# Side-chain chemistry at a nanobody interface with sigma-24

This site on the bacterial RNA polymerase subunit sigma-24 posed a mixed chemical problem. Its helices and C-terminal loop presented aromatic and aliphatic side chains alongside charged ones, so a binder had to cover nonpolar surface while compensating any polar groups it removed from water. The binder examined here was a nanobody. All structures and effects described were computed, and none rested on binding measurements.

Target sequence: MQDLTDKELMLKYQQGDTAVMNELLRRYKNPVYHFVLRLSQDAAFAQDIAQEVFVRIHTHRAYYKPCGKFSTWLFSIAHNLCISHLRKKKWHVLWPRSKEDPDKLVEFESSELSPKDVAENNDFSAVLKRCIQGLPFLQKEALILREYQNLDYGEISKILKKSLGAVKTLIHRARLNLKQKLLPHFKEIAGGYDE

Starting nanobody sequence: QVQLQESGGGLVQPGGSLRLSCAASGFRISFYAMSWVRQAPGEGREWVSDIRAIGGEIFYADSVKGRFTIARDNVKNTLYLLMDSLKSDDTAVYYCARAKRALFMDDRIELAHWGQGTQVTVSS

Predicted complex (target, then binder):
């Protein structure tokens, strides 16, 4: 199974091979968890959403079409679940409760950090996480999809259900906003972005 | 003053391994995308690998994928290129380079600061 593409796995899954889910979890459990964790800074919420994403993959496997990247479909499900949760609750308690304490954000280490997080283990990483949390939700989500998941603007457009132009604007605004939030902490970044 | 100093090049037999280092000073390596670029004799510069500042995402040229590994040590402020299964086609001067802008990159990385290069020779 480790040598199969995501499309090949999903085709086998559609044909009744339920063991495919173990390989999908191996590939995508941590990426989905960390995506939601970066959005929410709430490990319990990220765990719940990640679990529900895989439940949705199972229940909707018959509707999977192998004409695009599986990861685009996967993150579309995650996006929809996050949006649905926010609309139902109509509150932001999950987001802001610890951003005012600079050194009190000790994340749970019960789940493994993604390999891409290796470069974020200093004071820059802690400040960066806090500054990202201060972004408007769609700006934050677009930024995370672009910078951490390395999805192109077309893929992000499909996930967010926004035009390509709207995605470019969201990411541009997110980048400027984040840089402005980081500058008081790290003056050395000022010259690198503006000429 | 921004400076990049490569080291670890040398003569190696086909199938051999080398580790290149790039010591950075005058800036924090964690704030910028960093690249390895090589230039074979009589050729233009060829991009080898990138590591991004935000998220730490890593990219490789198809010609080196699976054989080369880029790594970054933020404490030592040093970039590495671990090269395995070397071929004669890998013979080149290898340059460490820093992105012009801190933090974010568009689709094309604009490189502004370059090291002096280190020679890698794979002799047949």
């Amino acid at each position: 199974m480790q040598d199969l593409t995501d499309k090949e796995l999903m085709l086998k899954y559609q044909q009744g091979d339920t063991a495919v889910m173990n390989e999908l979890l191996r590939r995508y459990k941590n990426p989905v968890y960390h995506f939601v964790l970066r959005l929410s800074q709430d490990a319990a919420f990220a765990q719940d959403i990640a679990q529900e994403v895989f439940v949705r993959i199972h229940t909707h496997r018959a509707y999977y079409k192998p004409c695009g990247k599986f990861s685009t479909w996967l993150f579309s499900i995650a996006h929809n679940l996050c949006i649905s949760h926010l609309r139902k609750k109509k509150w932001h308690v999950l987001w802001p409760r610890s951003k005012e304490d600079p050194d009190k954000l000790v994340e749970f280490e019960s789940s493994e950090l993604s390999p891409k997080d290796v470069a974020e283990n200093n004071d820059f990483s802690a400040v960066l996480k806090r500054c990202i949390q201060g972004l408007p939700f769609l700006q934050k989500e677009a930024l995370i999809l672009r910078e951490y998941q390395n999805l192109d603007y077309g893929e992000i457009s499909k996930i967010l259900k926004k035009s390509l132009g709207a995605v470019k604007t969201l990411i541009h605004r997110a980048r400027l906003n984040l840089k402005q939030k980081l500058l008081p902490h790290f003056k050395e970044i000022a010259g690198g972005y503006d000429e | 003053q921004v400076q990049l100093q490569e080291s670890g090049g040398g003569l190696v037999q086909p199938g051999g391994s080398l580790r290149l280092s790039c010591a950075a000073s005058g800036f924090r390596i964690s704030f910028y995308a960093m690249s390895w670029v090589r230039q074979a004799p009589g050729e233009g510069r060829e991009w080898v690998s990138d590591i991004r500042a935000i998220g730490g995402e890593i990219f490789y040229a198809d010609s080196v994928k699976g054989r080369f590994t880029i790594a970054r040590d933020n404490v030592k402020n040093t970039l590495y290129l671990l090269m395995d299964s070397l071929k004669s086609d890998d013979t080149a001067v290898y340059y460490c380079a820093r992105a012009k802008r801190a933090l974010f990159m568009d689709d094309r990385i604009e490189l502004a600061h370059w090291g002096q290069g280190t020679q890698v020779t794979v002799s047949s």

Residues were numbered sequentially along each chain, without an antibody numbering scheme. In the starting model, all three binding loops (CDRs) met the target. CDR1 lay against target Phe124 and the C-terminal loop, CDR2 beside target Tyr148, and CDR3 between target Arg146, Arg175 and Ile189. Each variant was built on and compared with the current lead, initially the starting nanobody.

## CDR3 and the target's C-terminal region

The first swap modeled was Asp106Trp in CDR3, and it appeared to leave binding about the same. The aspartate had formed a salt bridge with target Arg175. Tryptophan instead lay against that arginine and target Tyr193, while binder Leu103 gained contact with target Ile189. The new packing plausibly offset the lost charge pair. The swap was not kept.

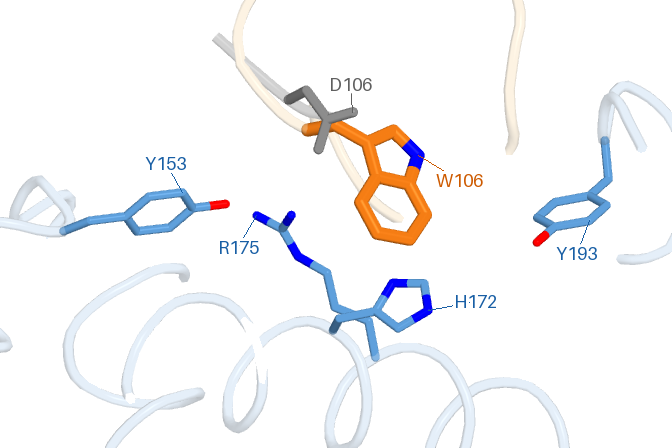
Asp106Trp is shown with the old side chain in gray, the new one in orange, and target Tyr153, His172, Arg175 and Tyr193 in blue. In every panel, a dashed line is a polar contact in that particular model; the text goes by what most predictions agree on, which may be fewer bonds.

In the Glu57Asp/Arg101Asn/Ala102Asn variant, the binder's predicted hold on the target was stronger, and this design became the current lead. Binder Ala102 had simply rested against target Ile189. Asparagine, whose amide can both donate and accept hydrogen bonds, kept that packing and bonded to the Ile189 backbone and target Lys179. Binder Leu103 also reached Ile189, while positions 57 in CDR2 and 101 in CDR3 made only glancing contacts before and after. The hydrogen bonds offered a reasonable explanation, but this variant could not apportion the gain among its swaps.

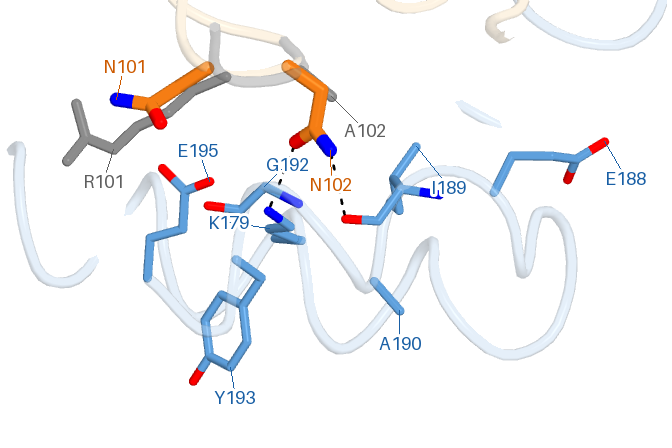
Ala102Asn and Arg101Asn are shown with target residues including Lys179, Ile189, Gly192 and Tyr193.

Predicted binding with Lys100Arg held steady. The CDR3 lysine had only grazed target Glu195, and arginine found no lasting partner. Binder Leu103 lost contact with target Leu182 at no evident cost. Exchanging one positive side chain for another at the periphery seemed to matter little, and lysine stayed.

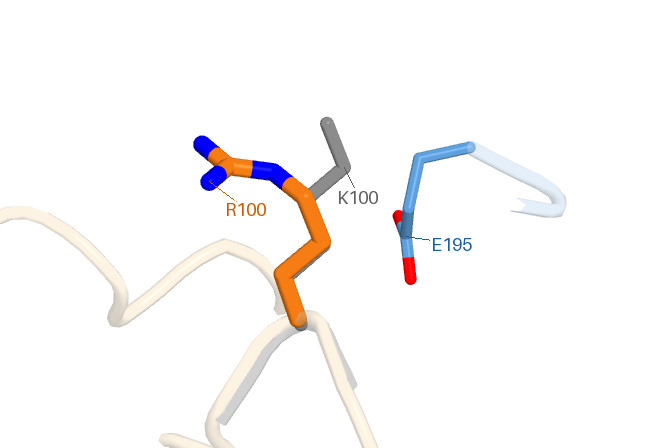
Lys100Arg is shown with target Glu195.

The combination Arg28Tyr/Phe31Ser/Asn102Gly was modeled next, and it appeared to impair binding severely. In CDR1, Arg28 had paired with target Glu188, and Phe31 had nestled among target Phe124, Phe186, Glu188 and Ile189. The swaps removed that charge and that ring, along with the amide of binder Asn102. No reliable bound structure emerged, so the losses could not be weighed separately, and the variant was set aside.

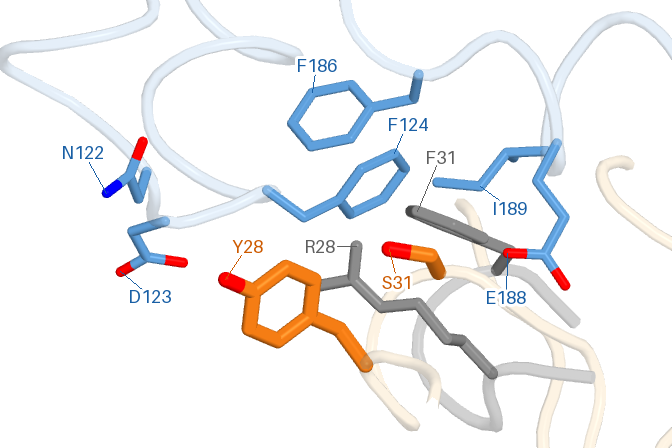
Phe31Ser and Arg28Tyr are shown with target residues including Phe124, Phe186, Glu188 and Ile189.

In the Asn101Arg variant, which restored a starting residue, the binder's computed hold was far weaker. Asparagine had skimmed target Gly192, and arginine merely brushed target Gly192, Tyr193 and Asp194. The larger changes lay elsewhere in CDR3: Asn102 lost its hydrogen bond to target Lys179, Leu103 its contact with target Leu182, and Asp106 its salt bridge to target Arg146. New backbone hydrogen bonds from binder Asn102 to target Gly192 and binder Met105 to target Arg175 did not compensate. Position 101 thus seemed to influence how the loop settled, and asparagine was retained.

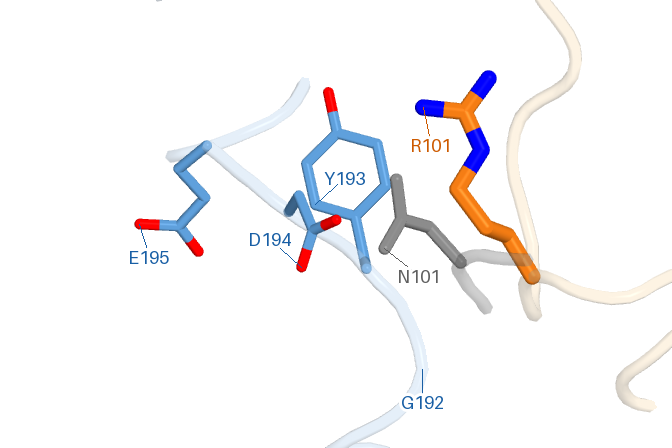
Asn101Arg is shown with target Gly192, Tyr193, Asp194 and Glu195.

Predicted binding with Phe104Trp worsened sharply. The CDR3 phenylalanine had fitted against target Glu147, Arg175 and Leu178, whereas tryptophan kept only Arg175. Binder Asp106 also lost its hydrogen bond to target Tyr153, although binder Arg52 gained one to target Asn150. The larger indole probably could not occupy the same space between the helices, and phenylalanine stayed.

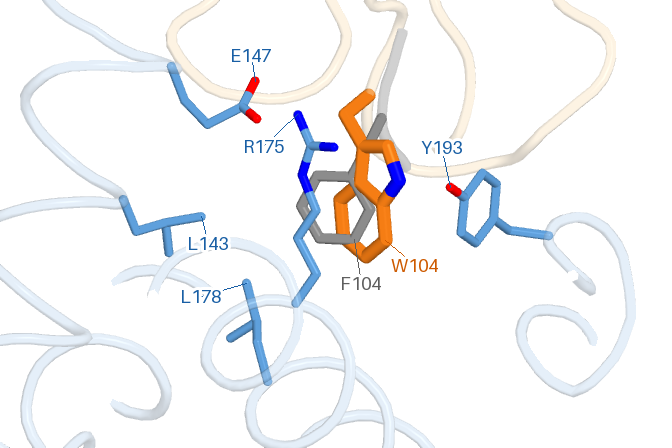
Phe104Trp is shown with target Leu143, Glu147, Arg175, Leu178 and Tyr193.

When Phe31His/Asn102Ala/Phe104Trp was modeled, it appeared to weaken binding greatly. The swaps made the CDR1 ring more polar, removed the amide that had bonded to target Lys179, and enlarged the ring beside target Leu178. The binder could not be placed with confidence. Since Phe104Trp was already costly alone, this discarded variant said little about the other two swaps.

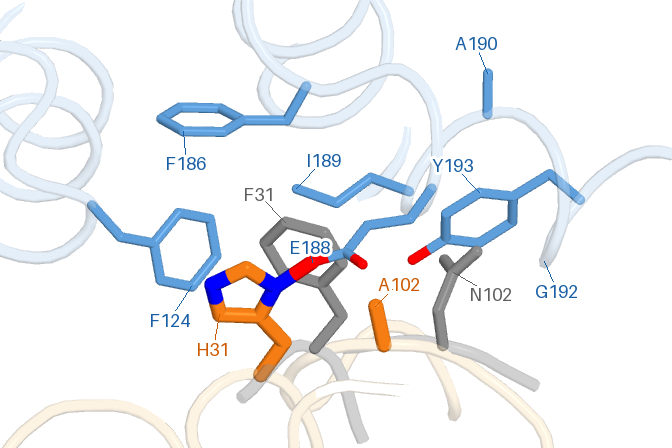
Phe31His and Asn102Ala are shown with target residues including Phe124, Phe186, Ile189 and Gly192.

## CDR2 and the surface around target Tyr148

In the Gly55Lys variant, the binder's predicted hold was much weaker. The CDR2 glycine had lain just within reach of target Leu128 and Tyr148. With lysine, the model gave no dependable arrangement of the complex. A long, charged side chain may have lacked room there, or the loop may have needed backbone angles that favor glycine. The current lead stood.

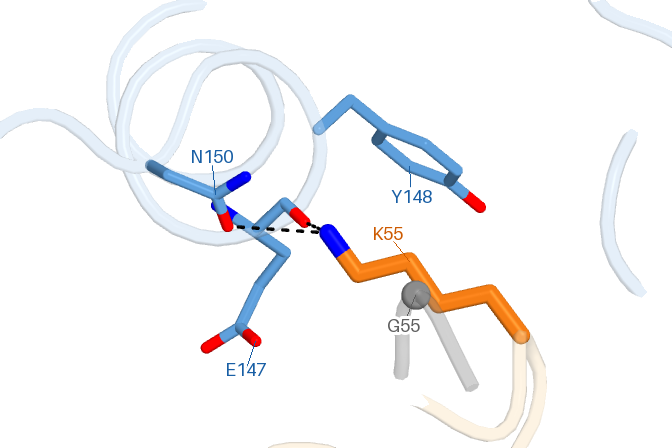
Gly55Lys is shown with target Glu147, Tyr148 and Asn150, the earlier binder overlaid on the new pose.

Computed binding with Ile54Glu/Asn102Tyr/Asp106Tyr fell steeply. Binder Ile54 had packed against target Leu128, Glu147 and Tyr148, so glutamate there risked both burying a charge and repelling Glu147. The tyrosines replaced the binder's Asn102 amide and Asp106 carboxylate, the latter paired in the current lead with target Arg146 and Arg175. Without a trustworthy structure, any of these could have been responsible, and none was kept.

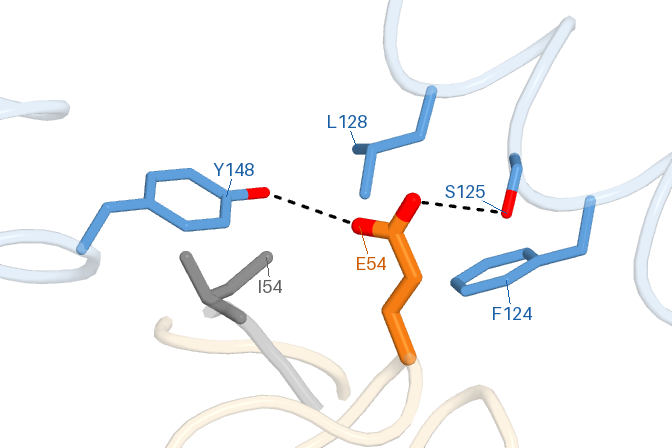
Ile54Glu is shown with target Phe124, Ser125, Leu128 and Tyr148, the earlier binder overlaid on the new pose.

Modeling of Phe59Leu/Lys100Arg/Phe104Val indicated a large loss of binding. Binder Phe59 had rested on target Asn150, and Phe104 against target Glu147, Arg175 and Leu178. The variant's own contacts were too uncertain to read. Because Lys100Arg had been neutral alone, suspicion fell on replacing one or both rings with smaller aliphatic groups. The variant was dropped.

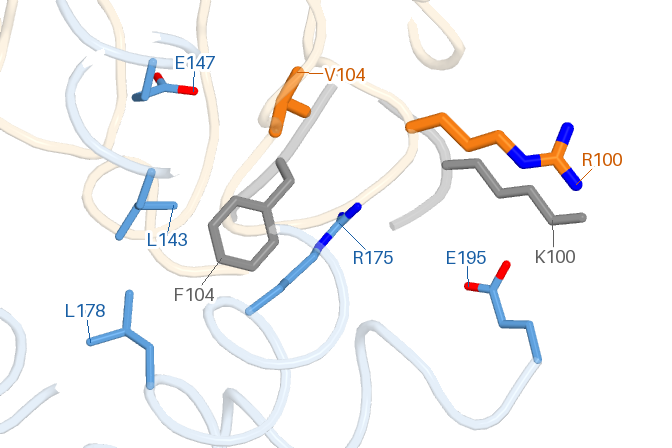
Phe104Val and Lys100Arg are shown with target Leu143, Glu147, Arg175, Leu178 and Glu195.

In the Gly55Ile variant, the binder's modeled hold was far weaker. A nonpolar side chain might have suited nearby target Leu128 and Tyr148, yet no convincing complex formed. Since lysine and isoleucine had fared alike, limited space or backbone geometry was a likelier explanation than charge. Glycine was retained.

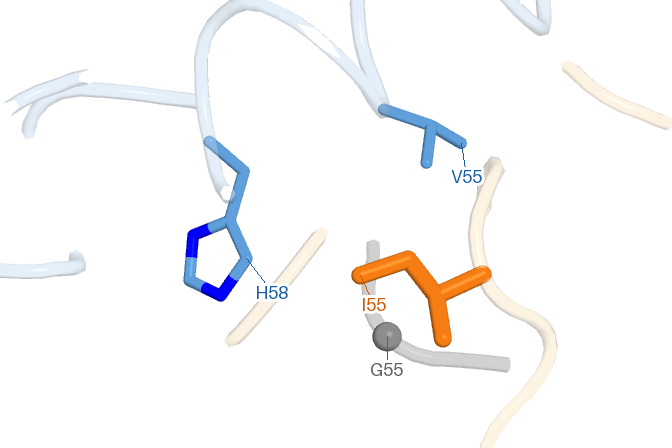
Gly55Ile is shown with target Val55 and His58, the earlier binder overlaid on the new pose.

## Target Phe124 and the adjoining surfaces

Predicted binding with Ser30Gln remained about the same. The CDR1 serine had lightly touched target Phe124, and the longer glutamine also brushed target Asn121 without forming a firm interaction. This position seemed to have room for either polar residue, and serine stayed.

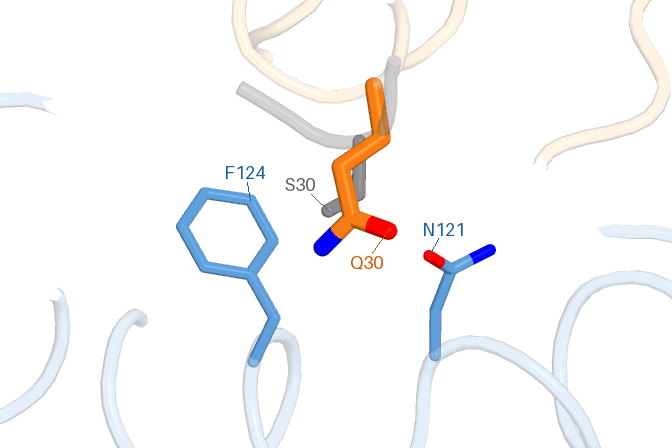
Ser30Gln is shown with target Asn121 and Phe124.

Phe31His was then modeled alone, and it appeared to impair binding severely. Phenylalanine had packed among target Phe124, Phe186, Glu188 and Ile189, but histidine yielded no well-defined complex. Its ring is also flat and aromatic, though smaller and more polar, which suggested that this largely nonpolar cluster needed hydrophobic surface. The swap was rejected.

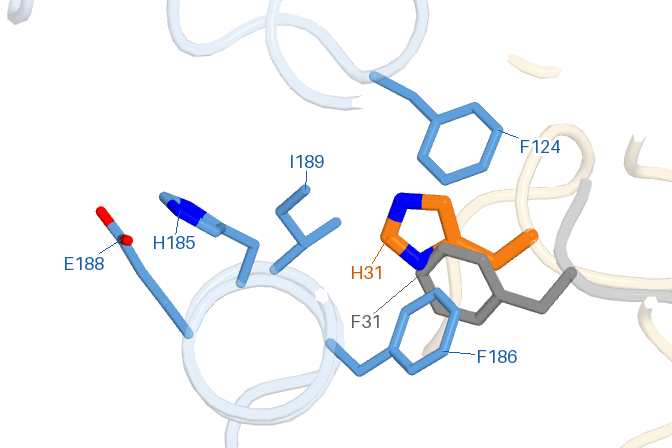
Phe31His is shown with target Phe124, His185, Phe186, Glu188 and Ile189.

In the Ile54Lys variant, the binder's expected hold was much weaker. Lysine could in principle have paired with target Glu147, but the model offered no reliable placement. The likely cost was exchanging a branched hydrocarbon, suited to target Leu128 and Tyr148, for a flexible chain whose charged tip favors water. Isoleucine stayed.

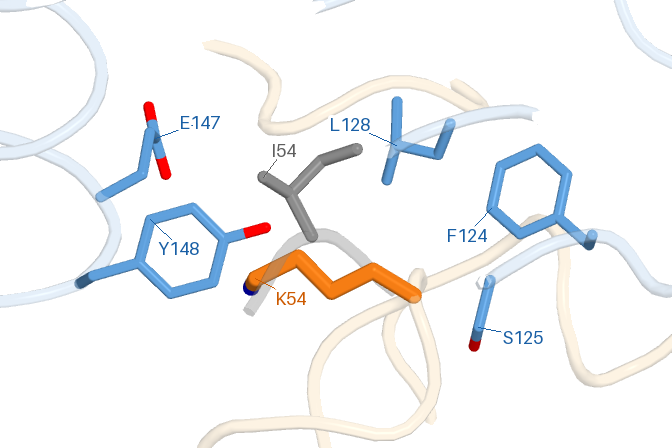
Ile54Lys is shown with target residues including Leu128, Glu147 and Tyr148, the earlier binder overlaid on the new pose.

Predicted binding with Phe59Thr/Asn102Tyr/Phe104Ile worsened greatly. The binder gave up the rings that had met target Asn150 and Leu178, and a bulky phenol replaced the amide beside target Lys179. The resulting complex was too uncertain to show which change mattered most, and the current lead was unchanged.

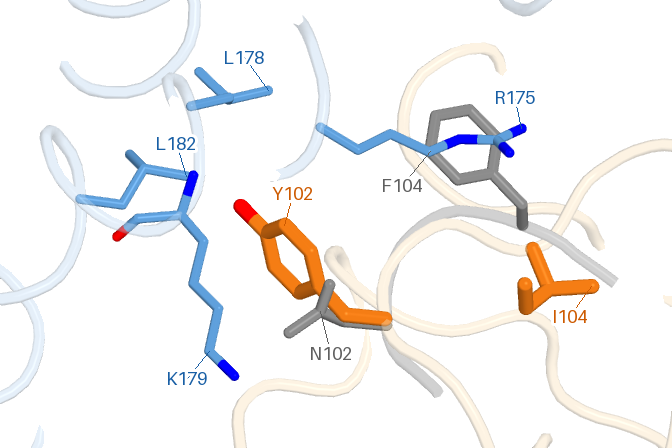
Asn102Tyr and Phe104Ile are shown with target Arg175, Leu178, Lys179 and Leu182, the earlier binder overlaid on the new pose.

The modeled swap Phe31Lys appeared to weaken binding drastically. Target Glu188 offered a possible countercharge, but no credible bound arrangement resulted. As with histidine, the probable cause was lost hydrophobic packing against target Phe124, Phe186 and Ile189. Phenylalanine was kept.

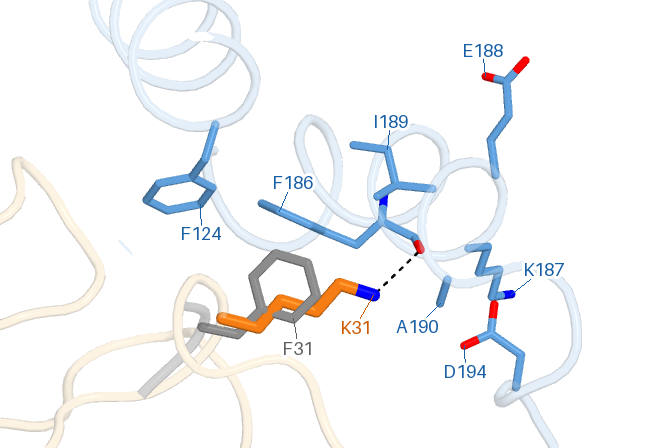
Phe31Lys is shown with target residues including Phe124, Phe186, Glu188 and Ile189.

## Charged residues at the rim

In the Asp57Glu variant, which restored the starting CDR2 residue, the binder's predicted hold was stronger, and this design became the current lead. Aspartate had scarcely reached target Glu147 and Tyr148. Glutamate, longer by a methylene group, formed a salt bridge with target Arg38 and lay against Tyr148, although binder Leu103 lost contact with target Leu182. With charge unchanged, reach was the likely advantage. The starting model had lacked this bridge despite having glutamate, so the contact probably depended on the rest of the interface.

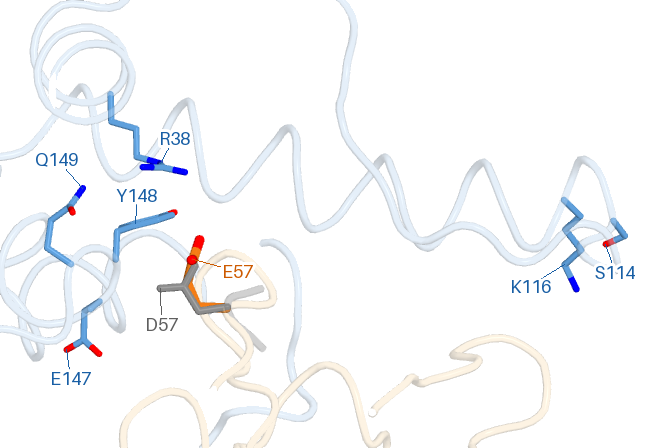
Asp57Glu is shown with target residues including Arg38, Glu147 and Tyr148.

Computed binding with Lys100Arg held in this new background too. Neither side chain made a persistent target contact, and binder Leu103 regained its packing against target Leu182 without evident benefit. The swap was not carried forward.

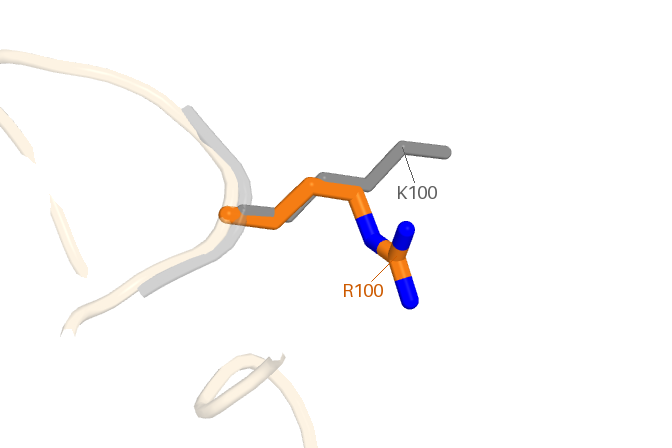
Lys100Arg is shown with no target residue close enough to be drawn.

## The interface as a whole

The best design overall was the lead obtained with Asp57Glu. It differed from the starting nanobody only by Arg101Asn/Ala102Asn, yet it was predicted to bind far better, and its interface was modeled with confidence.

Final nanobody sequence: QVQLQESGGGLVQPGGSLRLSCAASGFRISFYAMSWVRQAPGEGREWVSDIRAIGGEIFYADSVKGRFTIARDNVKNTLYLLMDSLKSDDTAVYYCARAKNNLFMDDRIELAHWGQGTQVTVSS

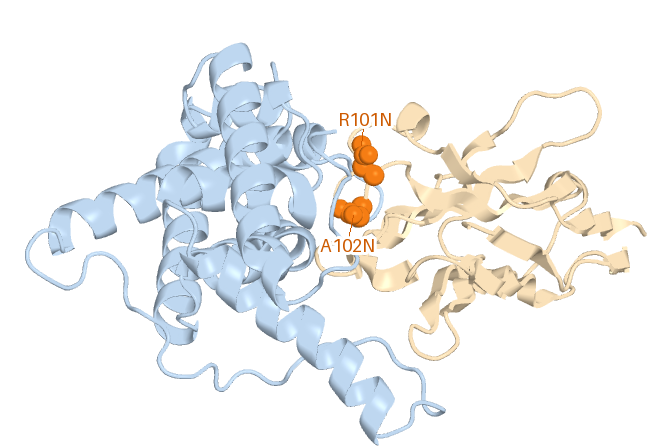
The final complex is shown with the target in pale blue, the binder in pale orange, and the side chains changed by Arg101Asn/Ala102Asn as orange spheres.

The predictions favored a binder with closely fitted hydrophobic side chains: Phe31 against the cluster around target Phe124 and Phe186, Ile54 against target Leu128 and Tyr148, and Phe104 beside target Arg175 and Leu178. Single swaps argued against polar or charged residues at binder position 31, lysine at 54, a larger ring at 104, and bulky replacements for Gly55.

Around these anchors, the models favored polar groups of suitable length. Binder Glu57 reached target Arg38 where aspartate did not, and compact, neutral Asn101 was preferred to arginine. Binder Asn102 supplied hydrogen bonds to target Lys179 and the Ile189 backbone, although its contribution, like those of binder Arg28 and Phe59, was never isolated. Binder Asp106 engaged target Arg146, Tyr153 and Arg175, but tryptophan had served about as well in the starting background. Binder positions 30 and 100 tolerated the conservative swaps tried. Sparse contact alone did not make a position safe to change, however, since swaps at 55 and 101 carried large predicted penalties.